The starting design is a 66-residue helical minibinder. Its target is a zinc/iron-chelating domain-containing protein from unclassified Blastocatellia, possibly a single domain of it.

Target sequence: MAFKKRLSAKKKSELCLQCGKCCMAMTFSGGEVDDDARDEIHWMELHGLKIDYVIERGKTEYYFTIPQRCGALVEADGKFTCGVYDTRPQMCKDYDGRMEGPFGVADCLWRYESEGRPLPVSGPVRIQPRG

Starting binder: NPIMEKRYQEAKPVVEELLKRFGYDPEKVKFTEKFFEDFYEKYEDEMSPDEKQSVAIAIVYLMWNQ

Predicted complex (target, then binder):
Amino acid sequence: MAFKKRLSAKKKSELCLQCGKCCMAMTFSGGEVDDDARDEIHWMELHGLKIDYVIERGKTEYYFTIPQRCGALVEADGKFTCGVYDTRPQMCKDYDGRMEGPFGVADCLWRYESEGRPLPVSGPVRIQPRG
Amino acid sequence: NPIMEKRYQEAKPVVEELLKRFGYDPEKVKFTEKFFEDFYEKYEDEMSPDEKQSVAIAIVYLMWNQ
């Protein structure tokens, strides 16, 4: 059994070079699912927003994700980098893709590494080239 | 709403497999909002995020179409 490992800021950054997923969309809380939300959710879906639902005891809530790639995301040399890394917003500095729920990333590489599980690829993730 | 219908049809096989996993017969279960709310609460910690999403989709679908 492997112990969970704490990840240094350097290791976290190295893993994100291979992924980039959290910089490709924006997720927001929509609130409780009720009769009024039905039309808004339908309208959002028609505009291409992804809707995720969360069940808490006694409540159904929804989150919407706008598939808007961050304008500062740079894809070069098989890596994803932030073009404004030194001045990125605090929310980006604090973000942890391992969180559960709609704000997280299901296959966040930080999760694999912190759990001591083999990464899907040893070392930098290759961006799949066009064939 | 054809989008919600599509999402439900995609979620339904996942929900049916979950029912079998936890000892239910999908053909005998009455598909109601209340049943799946109770099911979600009981098995939440034993489902993957994608499986939880499928059950939640079914709950919302049933909420709006029953």

All structures here are computed, and every verdict on binding is a prediction from a modelled interface, not a measurement.

The binder's third helix lies along a target strand. Binder Q53, A56, I57, I59 and V60 together cover target D52, Y53 and I55, with Q53 also hydrogen bonding to the backbone of target Y53. From the second helix, binder Y40 reaches target I55, while binder W64 rests against target V33, R38 and I41.

The binder's N-terminus meets a target helix. Binder N1 hydrogen bonds to target H42, binder I3 sits against target E45 and L46, and binder R7 pairs with target E45 and bonds to the backbone of target I51. Each candidate carries substitutions in the binder and is compared with the parent, the best design so far.

With P2I, V60Y and M63I, predicted affinity is much lower. In the parent, binder V60 lies against target Y53, while P2 and M63 only graze the target. The candidate cannot be placed reliably. Tyrosine may be too bulky at 60, but the three substitutions cannot be separated.

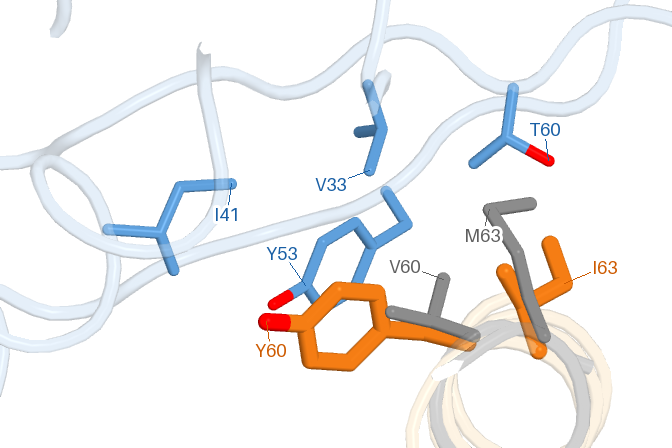
V60Y and M63I near target V33, I41, Y53 and T60, with old side chains gray, new ones orange and target residues blue. In every panel, a dashed line is a polar contact in that particular model; the text counts only contacts that most of the models share.

V60F alone is predicted to diminish binding. The valine's contact with target Y53 gives way to an uncertain placement of the whole binder. Both candidates with an aromatic residue here fare badly, which suggests that the space beside target Y53 suits a compact side chain.

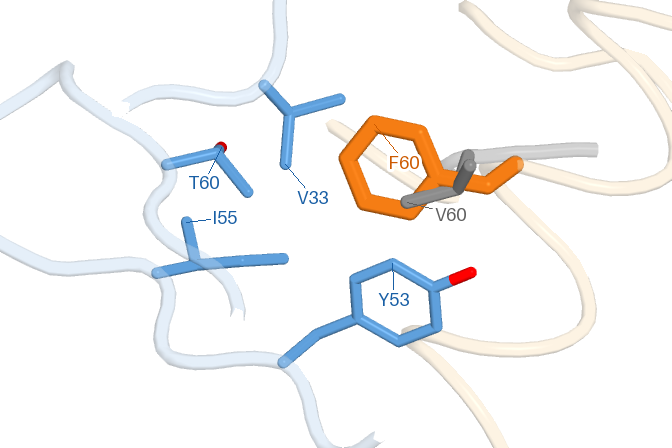
V60F with target V33, Y53, I55 and T60.

S48Y leaves predicted affinity essentially unchanged. The serine, in a binder loop, has no consistent partner, and the tyrosine only brushes target R117, apparently too little to matter.

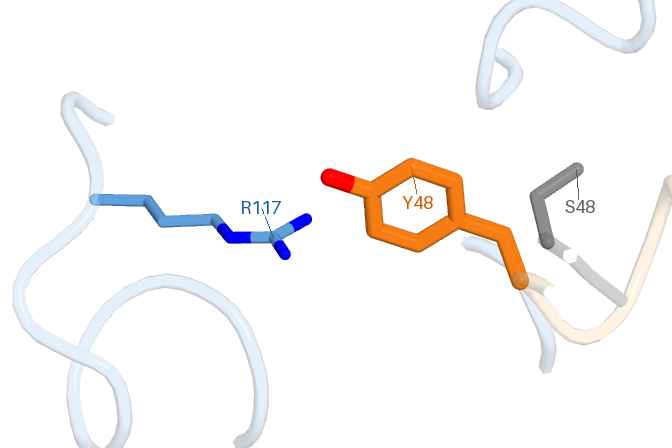
S48Y beside target R117.

Under N1Q, Q53M and A56E, the modelled interface deteriorates, and no dependable pose emerges. The parent uses binder N1 and Q53 for hydrogen bonds to target H42 and the Y53 backbone, and A56 to touch target Y53 and I55. Methionine lacks glutamine's polar amide, and glutamate brings negative charge near target D52; either could contribute.

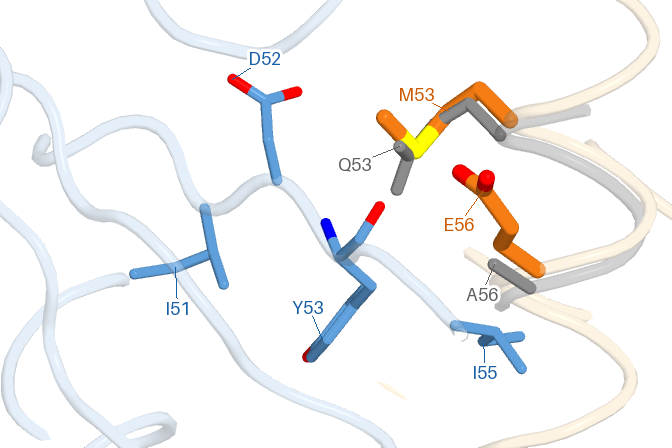
A56E and Q53M with target I51, D52, Y53 and I55.

The combination T32D, E33R and A56R makes little difference to predicted binding. Binder positions 32 and 33 stay clear of the target. R56 keeps alanine's contacts and adds target V54 and a hydrogen bond to the Y53 backbone, while binder W64 gains a bond to the backbone of target D34. However, binder Q53 loses its backbone hydrogen bond and I59 leaves target I55, so gains and losses may cancel.

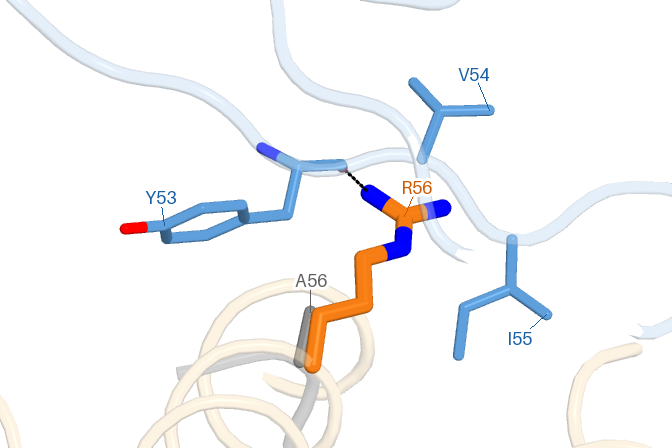
A56R with target Y53, V54 and I55.

For Y40L, D45E and S48Y, the modelled interface holds level. Leucine preserves the contact with target I55, and binder E45 just reaches target M1. Binder Y48 now lies against target E115 and R117, and binder K52 forms a salt bridge with target E100. These added contacts bring no net benefit, and the original design remains the parent.

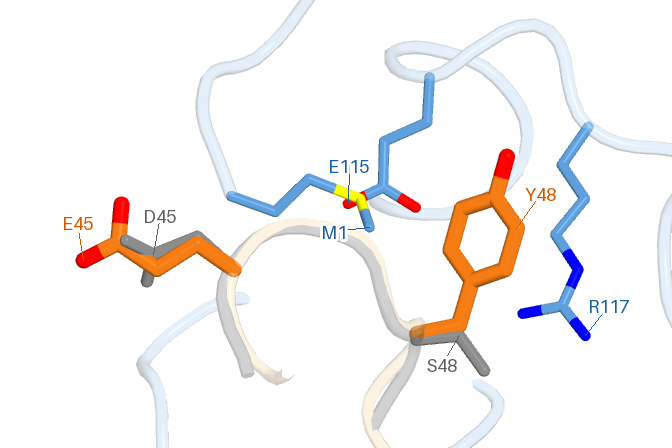
S48Y and D45E near target M1, E115 and R117, with the old binder laid onto the new pose.

Together, S48Y, A56Q and M63R are predicted to boost binding, and this candidate becomes the parent. Y48 settles against target E115 and R117. Q56 retains alanine's contacts, adds target V54 and hydrogen bonds to the backbone of target Y53 and I55. An amide can both donate and accept hydrogen bonds, which suits an exposed strand edge. R63 bonds to target T60, which methionine only skimmed.

The pose also shifts. Binder R7 exchanges target E45 for D52, binder N1 picks up target E45, and binder P49 meets target E100. Binder Y40 loses its hold on target I55, and binder Q53 its backbone bond. No single substitution can take the credit.

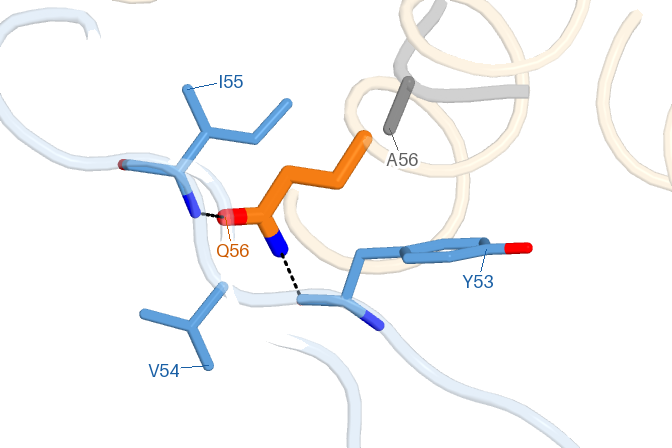
A56Q with target Y53, V54 and I55.

With E44R, predicted affinity is higher, and the substitution is carried forward. The glutamate has no regular partner, whereas arginine forms a salt bridge with target E56 and a hydrogen bond to the backbone of target I55. A long, positive side chain plausibly suits this acidic stretch of strand.

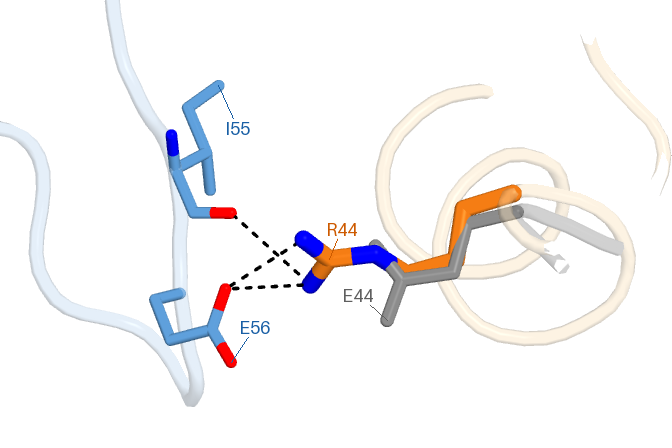
E44R with target I55 and E56.

K52N is predicted to diminish binding sharply. In the parent, binder K52 pairs with target E100; with the shorter, neutral asparagine, the binder has no well-defined placement. That charge pair probably helps to set the pose.

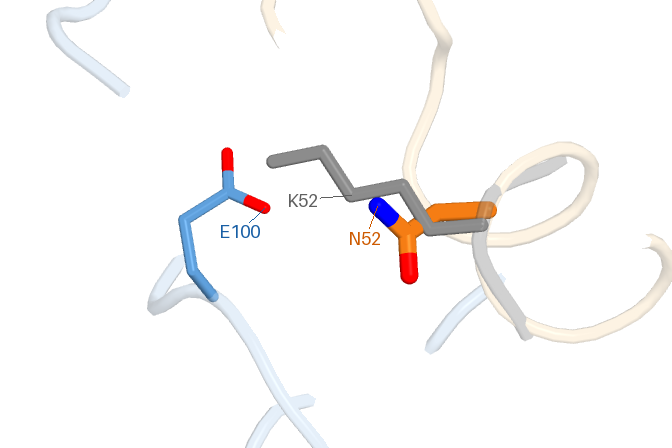
K52N near target E100.

K6T has no appreciable effect on the modelled interface. Neither lysine nor threonine engages the target consistently, and the parent keeps K6.

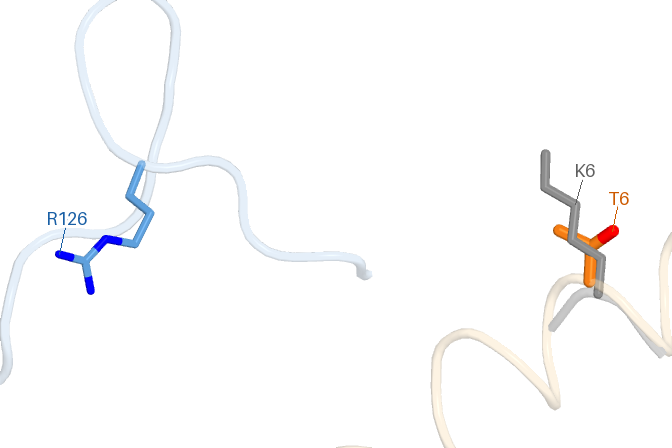
K6T near target R126.

When D50N, I57E and N65Q are combined, the modelled interface deteriorates severely. Binder D50 touches target A106 and forms a salt bridge with R117, and asparagine does neither. Positions 57 and 65 are marginal contacts to begin with. Binder Y48 also leaves target E115, and binder R7 reverts from target D52 to E45. The lost salt bridge is a likely cause, though it is not isolated.

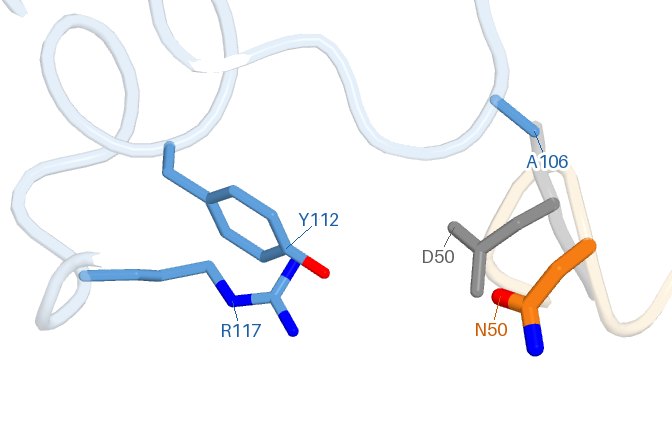
D50N with target A106, Y112 and R117.

Predicted affinity is lower with K6E, R7V and Y48T. Position 6 remains free. Valine gives up arginine's bonds to target D52 and the I51 backbone, touching target R130 instead, and threonine loses tyrosine's contacts with target M1, E115 and R117. The binder shifts, and its D50 parts from target R117. A new salt bridge from binder E10 to target R130 evidently does not compensate.

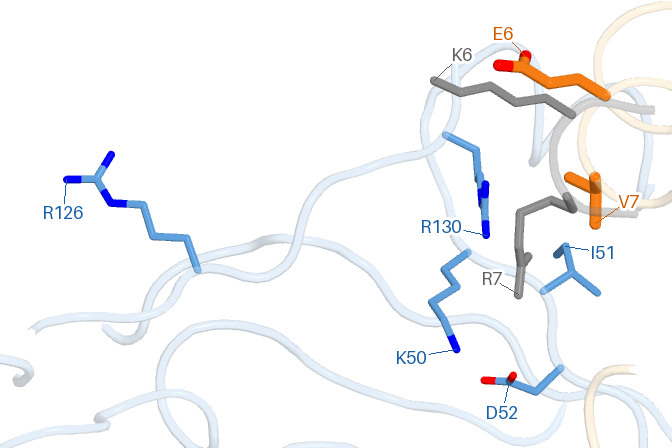
R7V and K6E with target K50, I51, D52, R126 and R130.

Y40R, P49N and Q56R give a much lower predicted affinity, with no trustworthy pose. They replace a tyrosine that grazes target I55, a proline against target E100 and R111, and the glutamine bonded to the strand backbone. Arginine at 56 is tolerated in an earlier candidate, so it cannot simply be blamed here.

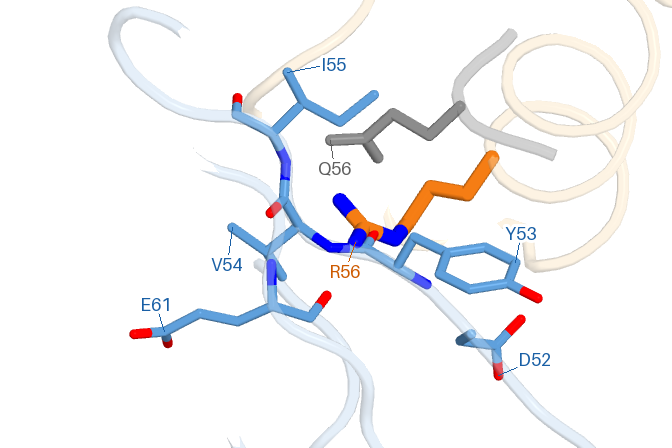
Q56R near target D52, Y53, V54, I55 and E61, with the variant laid onto the parent's pose.

The set I3A, R44F and Q56N is predicted to diminish binding. Alanine keeps target E45 but no longer reaches L46, and phenylalanine loses arginine's bonds to target I55 and E56. Asparagine, one carbon shorter than glutamine, bonds to the backbone of target Y53 but not I55. Binder Q53 also leaves target D52. Each substitution removes something, so the cost may be shared.

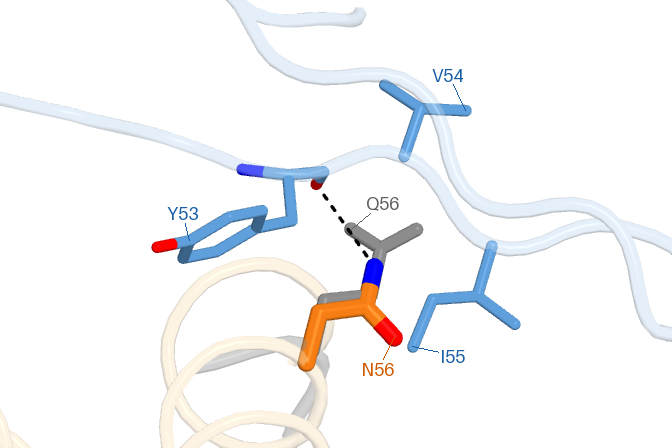
Q56N with target Y53, V54 and I55.

On its own, Y48S makes the modelled interface deteriorate greatly. Serine keeps none of the ring's contacts with target M1, E115 and R117. The pose shifts, binder P49 leaves target E100, and binder R7 returns to target E45. Tyrosine makes no difference when added alone to the starting design, so its value seems to depend on the surrounding substitutions and the pose they support.

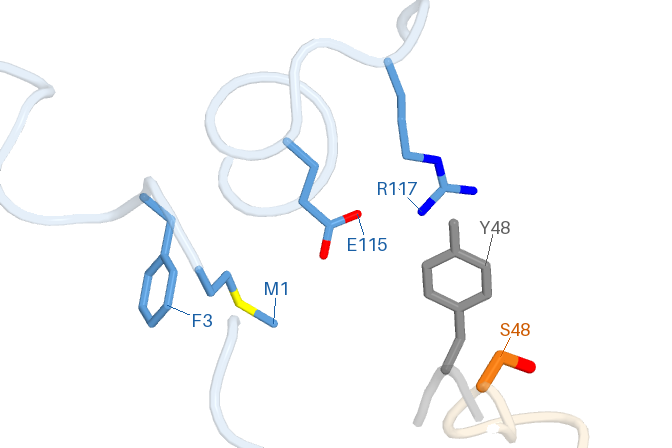
Y48S with target M1, F3, E115 and R117.

With Y48F, V60I and W64D, predicted affinity is far lower. Phenylalanine still covers target E115 and R117, and isoleucine keeps target Y53 while adding I55. Aspartate forms a salt bridge with target R38 but surrenders tryptophan's broad contact with V33 and R38. Binder N1 also loses target H42, and binder R44 its backbone bond. Removing the tryptophan is the most plausible cause, although it is not tested separately.

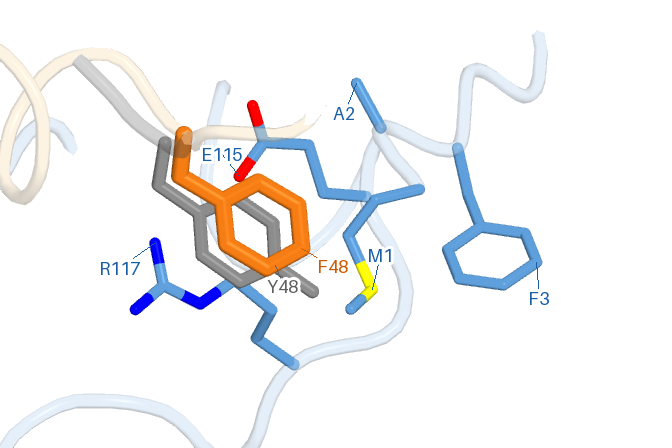
Y48F with target M1, A2, F3, E115 and R117.

R7F, Y48Q and I59M are predicted to diminish binding strongly, and the binder's position becomes uncertain. Phenylalanine cannot make arginine's polar bonds to target I51 and D52, glutamine offers target E115 and R117 no ring, and methionine replaces a branched side chain against target I55. Their individual effects are unresolved.

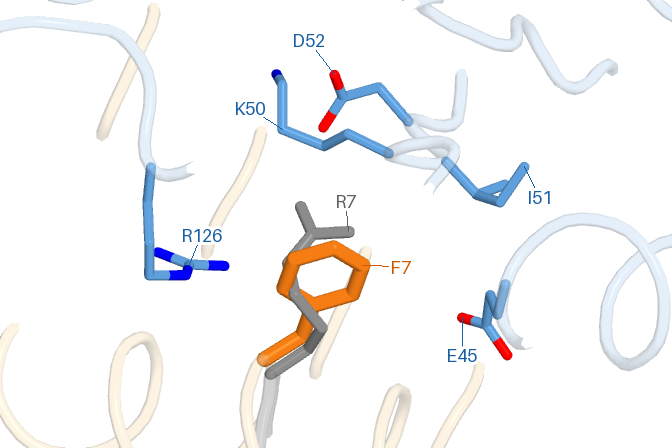
R7F near target E45, K50, I51, D52 and R126, with the variant laid onto the parent's pose.

The modelled interface deteriorates markedly with K6Q, D50Y and I57V. Position 6 makes no contact and position 57 stays peripheral. Binder Y50 only brushes target Y112, in place of aspartate's contacts with A106 and R117, and binder Y48 again loses target E115. Both candidates that remove the charge at 50 fare very poorly, supporting a role for its salt bridge.

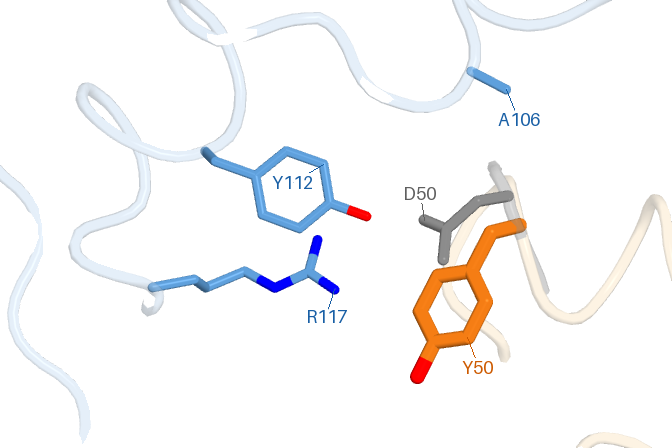
D50Y with target A106, Y112 and R117.

With P49E, the modelled interface improves, and the substitution is kept. Glutamate retains proline's contacts with target E100 and R111, extends to G101 and A106, and hydrogen bonds to the G101 backbone. Binder D50 loses target A106 and binder Q53 loses target D52. The gain probably comes from reach and the backbone bond, since no new salt bridge appears.

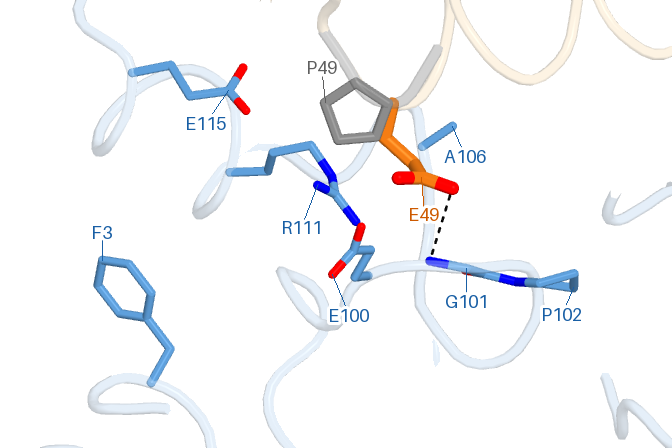
P49E with target F3, E100, G101, P102, A106, R111 and E115.

This candidate is the best overall. It carries E44R, S48Y, P49E, A56Q and M63R, has a confidently modelled interface, and is predicted to bind far better than the start.

Final binder: NPIMEKRYQEAKPVVEELLKRFGYDPEKVKFTEKFFEDFYEKYRDEMYEDEKQSVQIAIVYLRWNQ

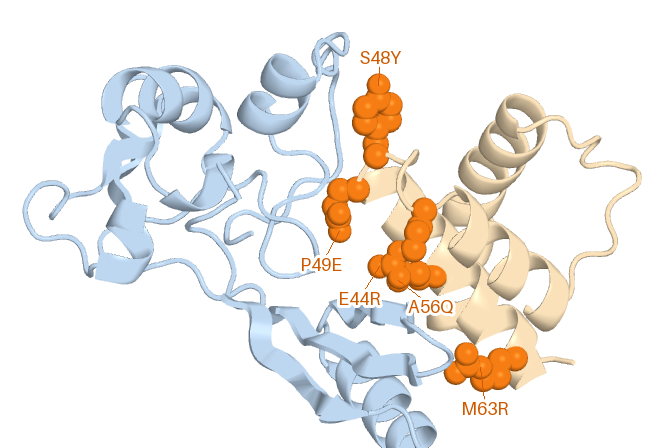
The final complex, with the target pale blue, the binder pale orange and side chains that differ from the start as orange spheres.

Along the target strand, the predictions favor polar side chains long enough to reach the backbone: R7 at target I51, Q56 at target Y53 and I55, and R44 at target I55. Binder R7 also pairs with target D52, and R63 bonds to target T60. Compact hydrophobic residues at binder 59 and 60 cover target I55 and Y53. Binder W64 supplies a large ring against target V33 and R38, while N1 and I3 hold the target helix at H42, E45 and L46.

Around target E100 to R117, the predictions favor an aromatic residue at binder 48, glutamate at 49 reaching the G101 backbone, and aspartate at 50 facing R117. They also favor keeping lysine at 52, although its salt bridge is not among the final model's main contacts. They argue against an aromatic residue at 60, a small one at 48 in this pose, and asparagine at 52. Less certainly, because the evidence comes from combined substitutions, they argue against removing the charge at 7 or 50 or the tryptophan at 64.